User: The target is an amino acid ABC transporter substrate-binding protein from Rubellimicrobium, possibly just one domain of it.

Target sequence: MAGQGALAGLLAGLLALPASCDLPRDPHRTRDQTLGETLVVLVVAPELTADEDRTLRRLAERLEAELVLGPGDLHSAIDALRHGEVQAIAGAIPKDTPYLDEVAATNSIGREEFVILLRPGENAMLLAANRAVGDAEEERRQ

Starting nanobody, numbered sequentially along the chain: QVQLQESGGGLVQAGGSLRLSCAASGSITSIDVAGWYRQAPGKQREFVAISKGRRSNYAGSVKGRFTISRDNAKNTVYLQMNSLEPEDTAVYYCNVTNERGDYWGQGTQVTVSA

Predicted structure:
Amino acid sequence: MAGQGALAGLLAGLLALPASCDLPRDPHRTRDQTLGETLVVLVVAPELTADEDRTLRRLAERLEAELVLGPGDLHSAIDALRHGEVQAIAGAIPKDTPYLDEVAATNSIGREEFVILLRPGENAMLLAANRAVGDAEEERRQ
Amino acid sequence: QVQLQESGGGLVQAGGSLRLSCAASGSITSIDVAGWYRQAPGKQREFVAISKGRRSNYAGSVKGRFTISRDNAKNTVYLQMNSLEPEDTAVYYCNVTNERGDYWGQGTQVTVSA
Repeated sequence: MAGQGALAGLLAGLLALPASCDLPRDPHRTRDQTLGETLVVLVVAPELTADEDRTLRRLAERLEAELVLGPGDLHSAIDALRHGEVQAIAGAIPKDTPYLDEVAATNSIGREEFVILLRPGENAMLLAANRAVGDAEEERRQ
Repeated sequence: QVQLQESGGGLVQAGGSLRLSCAASGSITSIDVAGWYRQAPGKQREFVAISKGRRSNYAGSVKGRFTISRDNAKNTVYLQMNSLEPEDTAVYYCNVTNERGDYWGQGTQVTVSA
């Protein structure tokens, strides 16, 4: 019987530290509330670019959510986004949009450098969205 | 030529109910995303309800009072509006999206009196 006893003694001393109480928490838990549900996006242009569509589909995939696109008007859509009534706004929104004081935005998308707008202060969702931007960019290059 | 025809608007007292219908005709063979929007006088058009498949989402001001539904066999979208308030007074627009494009109805007036 080879191999008994040798593994038990080598790893006993590593203790997991408790998570810090200072870790930031999203005030509305937007990512967690979207998991397995719907990702509702108001589209404020006649259509999405291929890069924007790819990004939103990758975000929905990461969240295991169904992507729901509906039309919107940017100014009124900002209010819906801030209240969590929808999860994102997209549609040829420039990275220097004047709404950045009111909402969060993803990294630049595609060669046009458009952004997707997100509920402010929701760091987990913003992180997921920015990873989806990277996924979509890698897919385009392939 | 694709056409959306809305009906069911009108005048109703506060606390009352209305059911809006939106019938799609022409080359629309299916409805992917359906929505209702409204525009009150002097205001921008706002989202009211969006539906895809069995899932729906509502503006906070109407959640619990309004219900979007559809009958795919009739190519028709509905908005059931209960417990109407004077603030619900607006022109209500149906929106339908499918693989061919994005389509809007002409709007139907809903007026809720105190």

Reply: Every structure and every statement about binding here comes from computational prediction, not measurement.

User: What happens if the binder's serine 56 goes to lysine and its aspartate 102 to asparagine?

Reply: Predicted affinity rises, and this variant becomes the parent. Position 56, in CDR2, has no stable contact with the target as either residue. Position 102, in CDR3, only grazes the target's Pro71 before and after. Both changes make the binder more positive, which might suit the acidic residues on this face of the target, but neither can be credited separately.

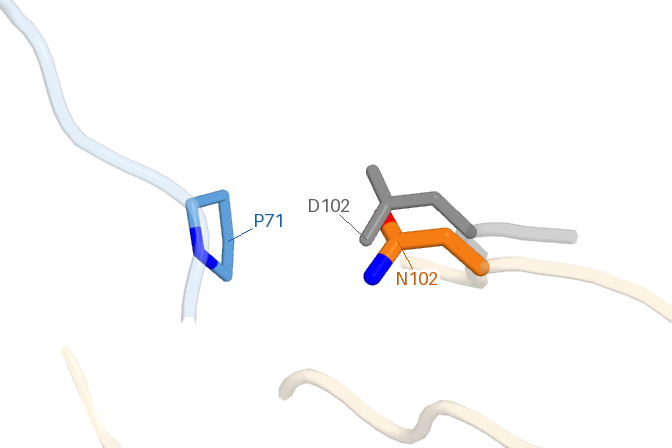
Aspartate 102 to asparagine beside the target's Pro71, with the old side chain in gray, the new one in orange and target residues in blue. Here and below, any dashes link polar atoms that lie close in one sampled model; a bond that most other predictions lack is treated as absent in the text.

User: On that parent, what about threonine 97 to tyrosine?

Reply: The modelled interaction gets much weaker, so Thr97 stays. This CDR3 threonine has no lasting contact with the target, yet with tyrosine the binder cannot be placed reliably. Contacts don't explain the loss, though a large ring might disturb the shape of the loop.

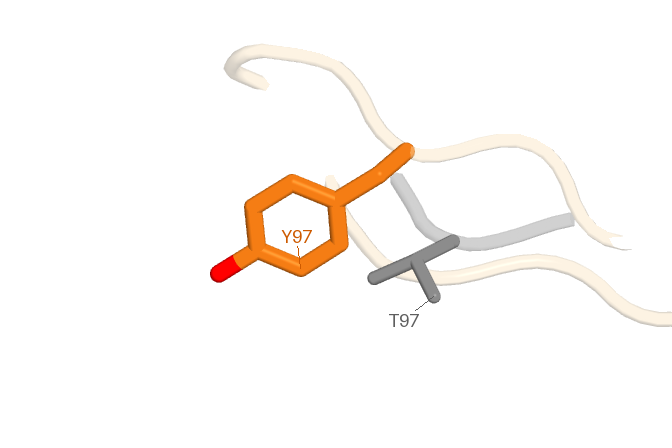
Threonine 97 to tyrosine, with no target residue near enough to draw.

User: And glycine 53 to arginine?

Reply: The change is predicted to be harmless, with no clear gain. Gly53, in CDR2, makes no regular contact, whereas arginine lies against the target's Glu66 and forms a salt bridge with it. The binder's Arg55 also gains a hydrogen bond to the backbone of the target's Gly36. The binder's Lys52 and Arg55 already engage Glu66 in the starting design, so another positive partner may add little. The parent keeps glycine.

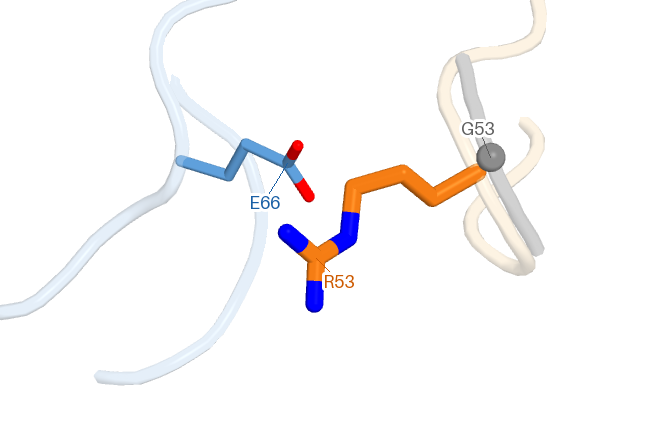
Glycine 53 to arginine, shown with the target's Glu66.

User: How does asparagine 57 to proline fare?

Reply: It is predicted to weaken binding and is not kept. Asn57, in CDR2, rests against Val40 on a target strand, while the proline variant has no dependable binding position. Proline restricts the backbone and has no amide hydrogen to donate, so it could distort this stretch of the binder.

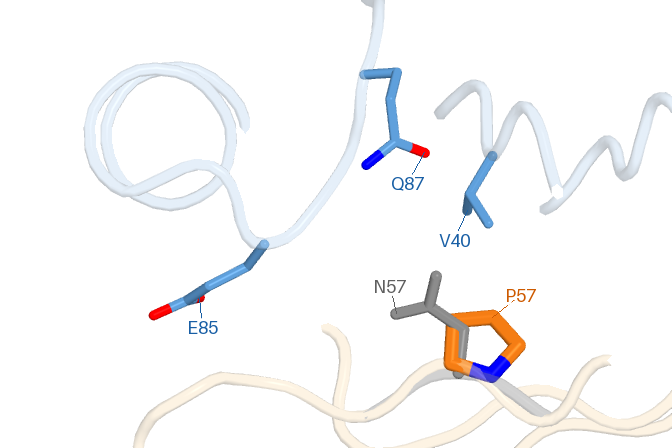
Asparagine 57 to proline, laid onto the parent's pose, with the target's Val40, Glu85 and Gln87.

User: What about tyrosine 58 to alanine together with asparagine 102 to serine?

Reply: This variant is expected to be a weaker binder, and the parent stands. Tyr58, in CDR2, only brushes Glu85 in a target loop, and Asn102 only brushes the target's Pro71. With both side chains shortened, the binder's placement becomes uncertain. Losing the ring may remove support within CDR2, but the serine could also contribute.

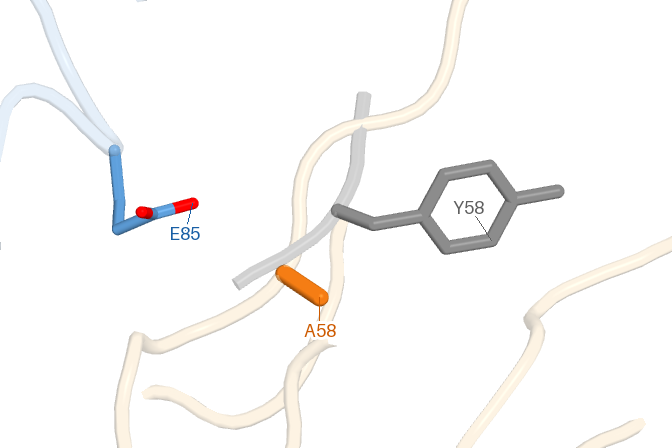
Tyrosine 58 to alanine, shown with the target's Glu85.

User: Suppose lysine 52 goes to phenylalanine and asparagine 102 to tyrosine.

Reply: Predicted affinity falls sharply, and neither change is kept. Lys52, in CDR2, lies against Glu66 and Val68 on a target strand. Lysine suits that pairing, with a hydrocarbon stem for the valine and a positive tip near the glutamate. Phenylalanine offers only the nonpolar part, while tyrosine adds bulk where Asn102 just reaches the target's Pro71. No convincing complex emerges to show which matters more.

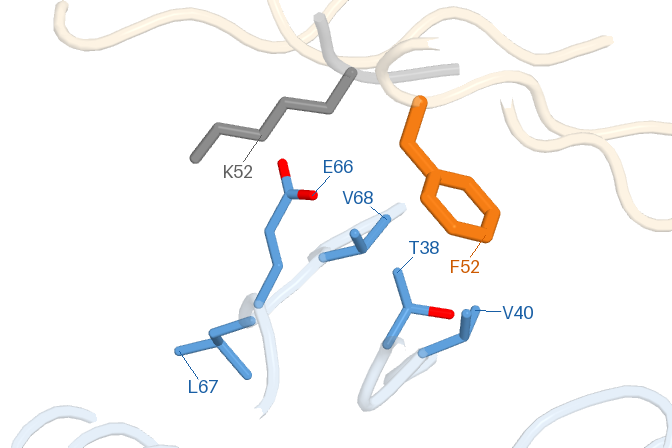
Lysine 52 to phenylalanine, with target residues including Val40, Glu66 and Val68.

User: And lysine 52 to tryptophan with asparagine 102 to valine?

Reply: The pair is predicted to be very harmful, so the parent is unchanged. The binder again has no well-defined position. Tryptophan puts a broad, uncharged ring where lysine meets the target's Glu66 and Val68. Since the parent's Asn102 has so little contact, I suspect position 52 more, although this variant doesn't isolate it.

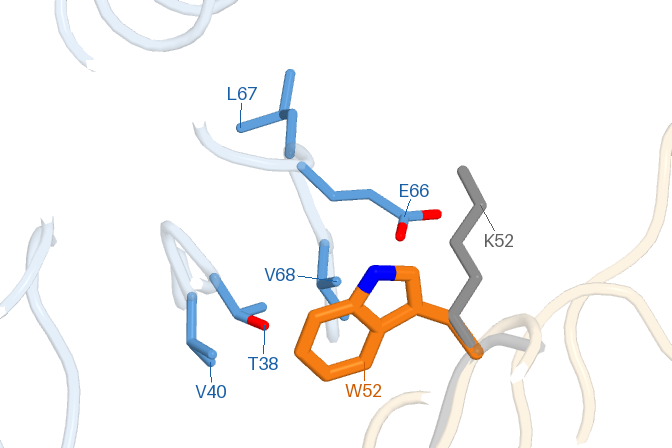
Lysine 52 to tryptophan, laid onto the parent's pose, with target residues including Glu66, Leu67 and Val68.

User: What does lysine 52 to isoleucine do alongside asparagine 57 to serine?

Reply: It is predicted to weaken binding greatly, and both changes are dropped. The parent's contacts from Lys52 to the target's Glu66 and Val68, and from Asn57 to its Val40, give way to an unresolved binding position. Isoleucine is shorter than lysine and uncharged, and serine has less reach than asparagine. These replacements of Lys52 all remove its charge and flexibility, a plausible common cause, though each comes with a second change.

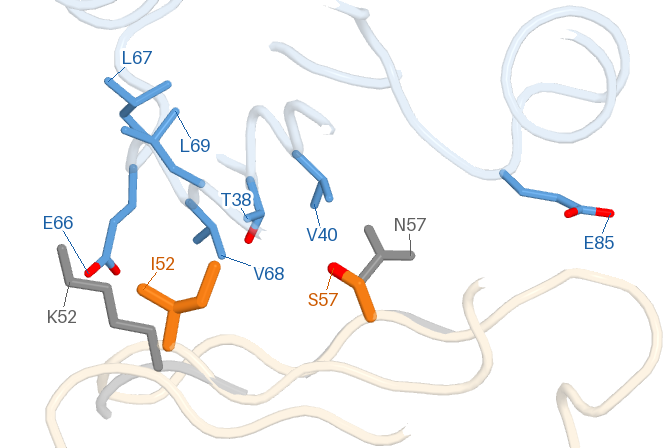
Lysine 52 to isoleucine and asparagine 57 to serine, laid onto the parent's pose, with target residues including Val40, Glu66, Val68 and Glu85.

User: How about asparagine 57 to arginine plus tyrosine 58 to arginine?

Reply: A much weaker binder is expected, so the parent stays. Asn57 lies against the target's Val40 and Tyr58 skims its Glu85, but the double arginine variant cannot be positioned with confidence. Although arginine could in principle pair with that glutamate, two long charged side chains may fit poorly beside the valine. Adding positive charge is evidently not enough.

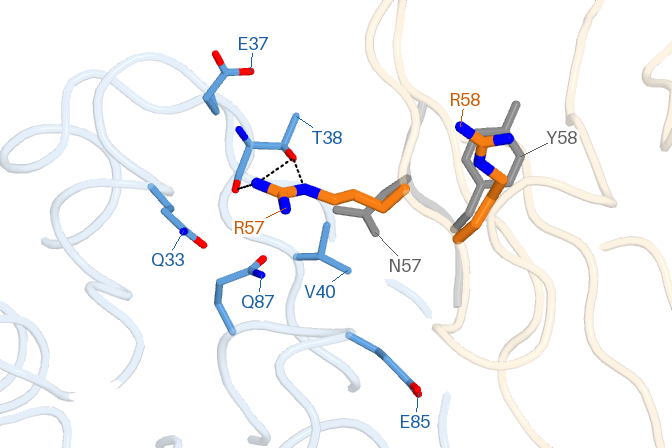
Asparagine 57 to arginine and tyrosine 58 to arginine, with target residues including Glu37, Val40 and Glu85.

User: What comes of tyrosine 58 to phenylalanine with alanine 59 to aspartate?

Reply: The modelled interaction weakens greatly, and the variant is set aside. Both original CDR2 residues lightly touch the target's Glu85, and the new pair leaves the binding position in doubt. Phenylalanine keeps the ring and loses only the hydroxyl, whereas aspartate brings a negative charge toward the glutamate. Repulsion is a reasonable guess, but the missing hydroxyl could matter too.

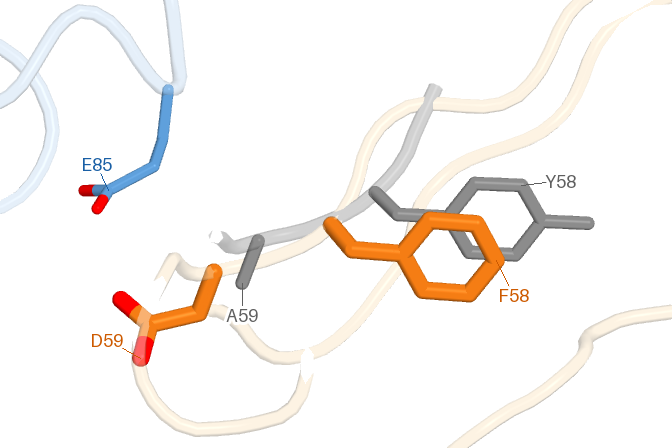
Tyrosine 58 to phenylalanine and alanine 59 to aspartate, shown with the target's Glu85.

User: And arginine 54 to leucine?

Reply: This change is predicted to be helpful, and the variant becomes the parent, keeping Lys56 and Asn102. Neither arginine nor leucine at this CDR2 position holds a contact with the target, so contacts don't account for the gain. The effect may be indirect, through the loop's conformation.

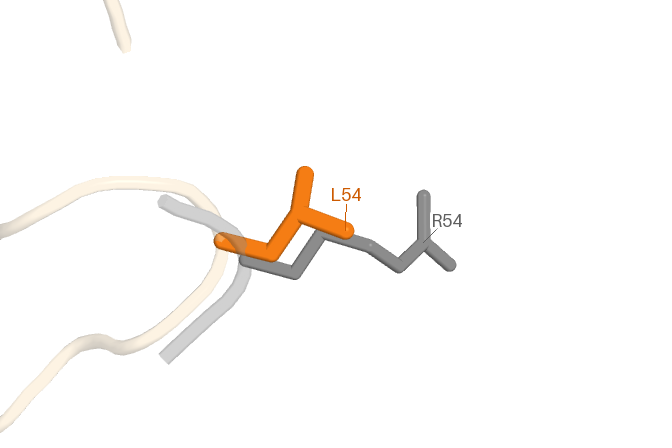
Arginine 54 to leucine, with no target residue close enough to show.

User: With Leu54 in place, what does asparagine 57 to proline do?

Reply: Predicted affinity drops steeply, and Asn57 is retained. In this parent, Asn57 both rests against the target's Val40 and hydrogen-bonds to the backbone of its Glu85. With proline, no trustworthy arrangement is found. Proline lacks asparagine's polar side chain, and having that hydrogen bond to lose may explain the larger penalty here.

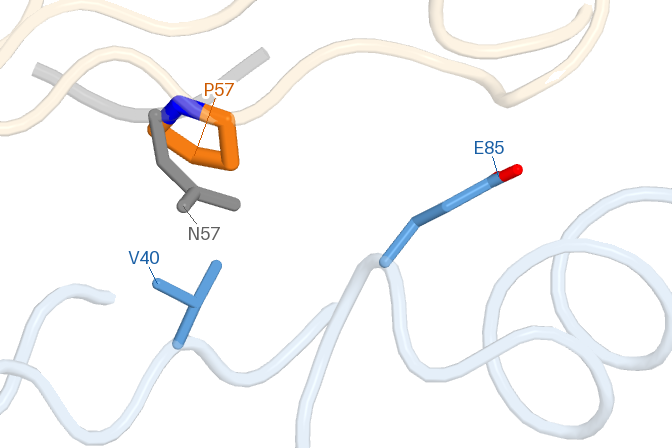
Asparagine 57 to proline, shown with the target's Val40 and Glu85.

User: What about tyrosine 58 to isoleucine and alanine 59 to glutamate?

Reply: Together they are predicted to be strongly harmful and are not carried forward. Ile58 loses tyrosine's light contact with the target's Glu85, and Glu59 puts a negative charge close to that same residue. Elsewhere, the salt bridge between the binder's framework Arg45 and the target's Asp73 disappears. Repulsion would fit both this and the Asp59 variant, but position 58 changes in each as well.

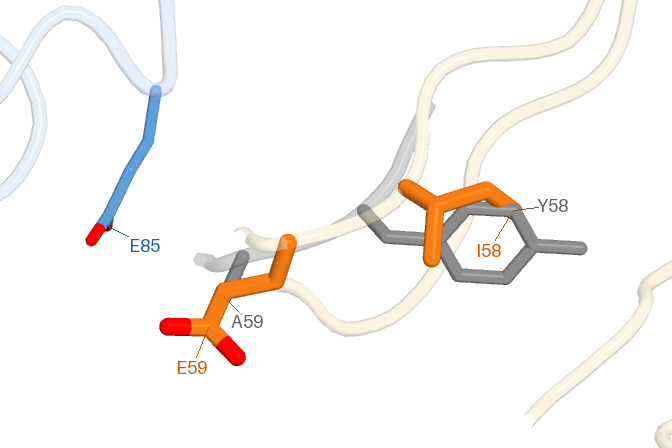
Tyrosine 58 to isoleucine and alanine 59 to glutamate, shown with the target's Glu85.

User: And tyrosine 58 to asparagine on its own?

Reply: Binding is predicted to weaken substantially, so the parent keeps Tyr58. Asparagine grazes the target's Glu85 much as tyrosine does, yet the binder's Arg45 again loses its salt bridge to the target's Asp73. Position 58 therefore matters more than its slight contact suggests. Its ring may help set how the binder sits, and the earlier losses involving position 58 need not stem from the accompanying changes.

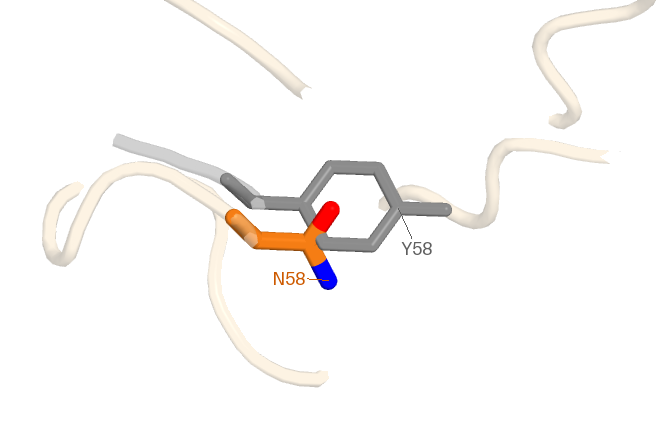
Tyrosine 58 to asparagine, with no target residue within drawing range.

User: What about tyrosine 58 to histidine with alanine 59 to isoleucine?

Reply: The modelled interaction gets stronger, and this variant becomes the parent. His58 has no persistent target contact, and Ile59 only skims the target's Glu85, as alanine does. The new contacts come from the binder's unchanged Ile50, in CDR2, which now settles against the target's Val40 and Val68, a good nonpolar match. Histidine keeps an aromatic ring and isoleucine adds bulk without charge, so the pair may reseat CDR2, though neither earns the credit alone.

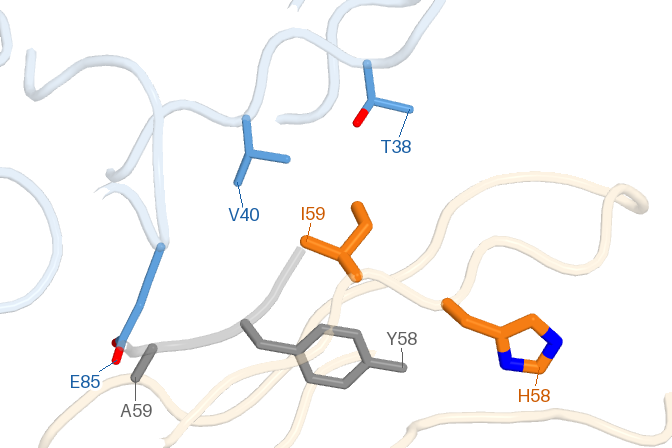
Tyrosine 58 to histidine and alanine 59 to isoleucine, with the old binder laid onto the new pose and the target's Thr38, Val40 and Glu85.

User: Which design is best overall, and what does this target want from a binder?

Reply: The best is that last variant, which carries Leu54, Lys56, His58, Ile59 and Asn102. It is expected to be a much stronger binder than the starting design, with moderate confidence in its modelled interface.

Final sequence: QVQLQESGGGLVQAGGSLRLSCAASGSITSIDVAGWYRQAPGKQREFVAISKGLRKNHIGSVKGRFTISRDNAKNTVYLQMNSLEPEDTAVYYCNVTNERGNYWGQGTQVTVSA

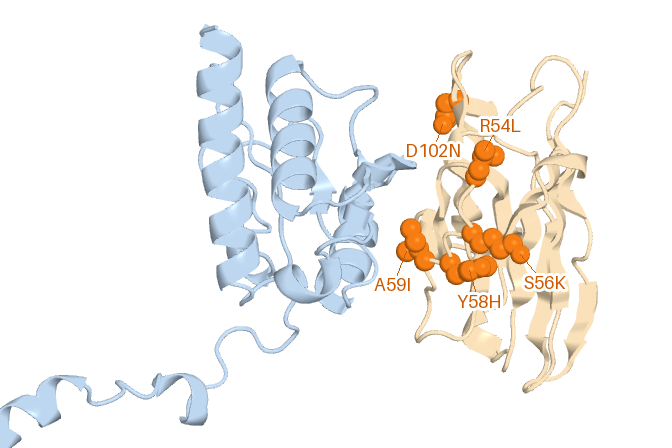
The whole final complex, with the target in pale blue, the binder in pale orange and side chains that differ from the start as orange spheres.

The predictions favor an interface shared between the binder's framework, CDR2 and CDR3. The target's Pro71 is covered by the binder's aromatic Tyr37 and Trp104 together with Asn95, and Tyr37 also hydrogen-bonds to its backbone. The binder's Phe47 lies against the target's Leu42, Glu85 and Val86, while its Arg45 makes a backbone hydrogen bond to Ser76 in a target helix. Nonpolar Ile50 meets the target's Val40 and Val68, and long, positive Lys52 spans its Glu66 and Val68. Of these binder positions only 52 is varied, so the others' preferences are inferred from the structure.

Around that core, the predictions favor leucine at binder position 54, asparagine at 57, a ring with a polar group at 58 and an uncharged residue at 59, the best pair being His58 with Ile59. They disfavor proline at 57, asparagine at 58 and tyrosine at 97. On the evidence of paired changes, they also disfavor hydrophobic replacements for Lys52, arginines at both 57 and 58, and an acidic residue at 59 near the target's Glu85.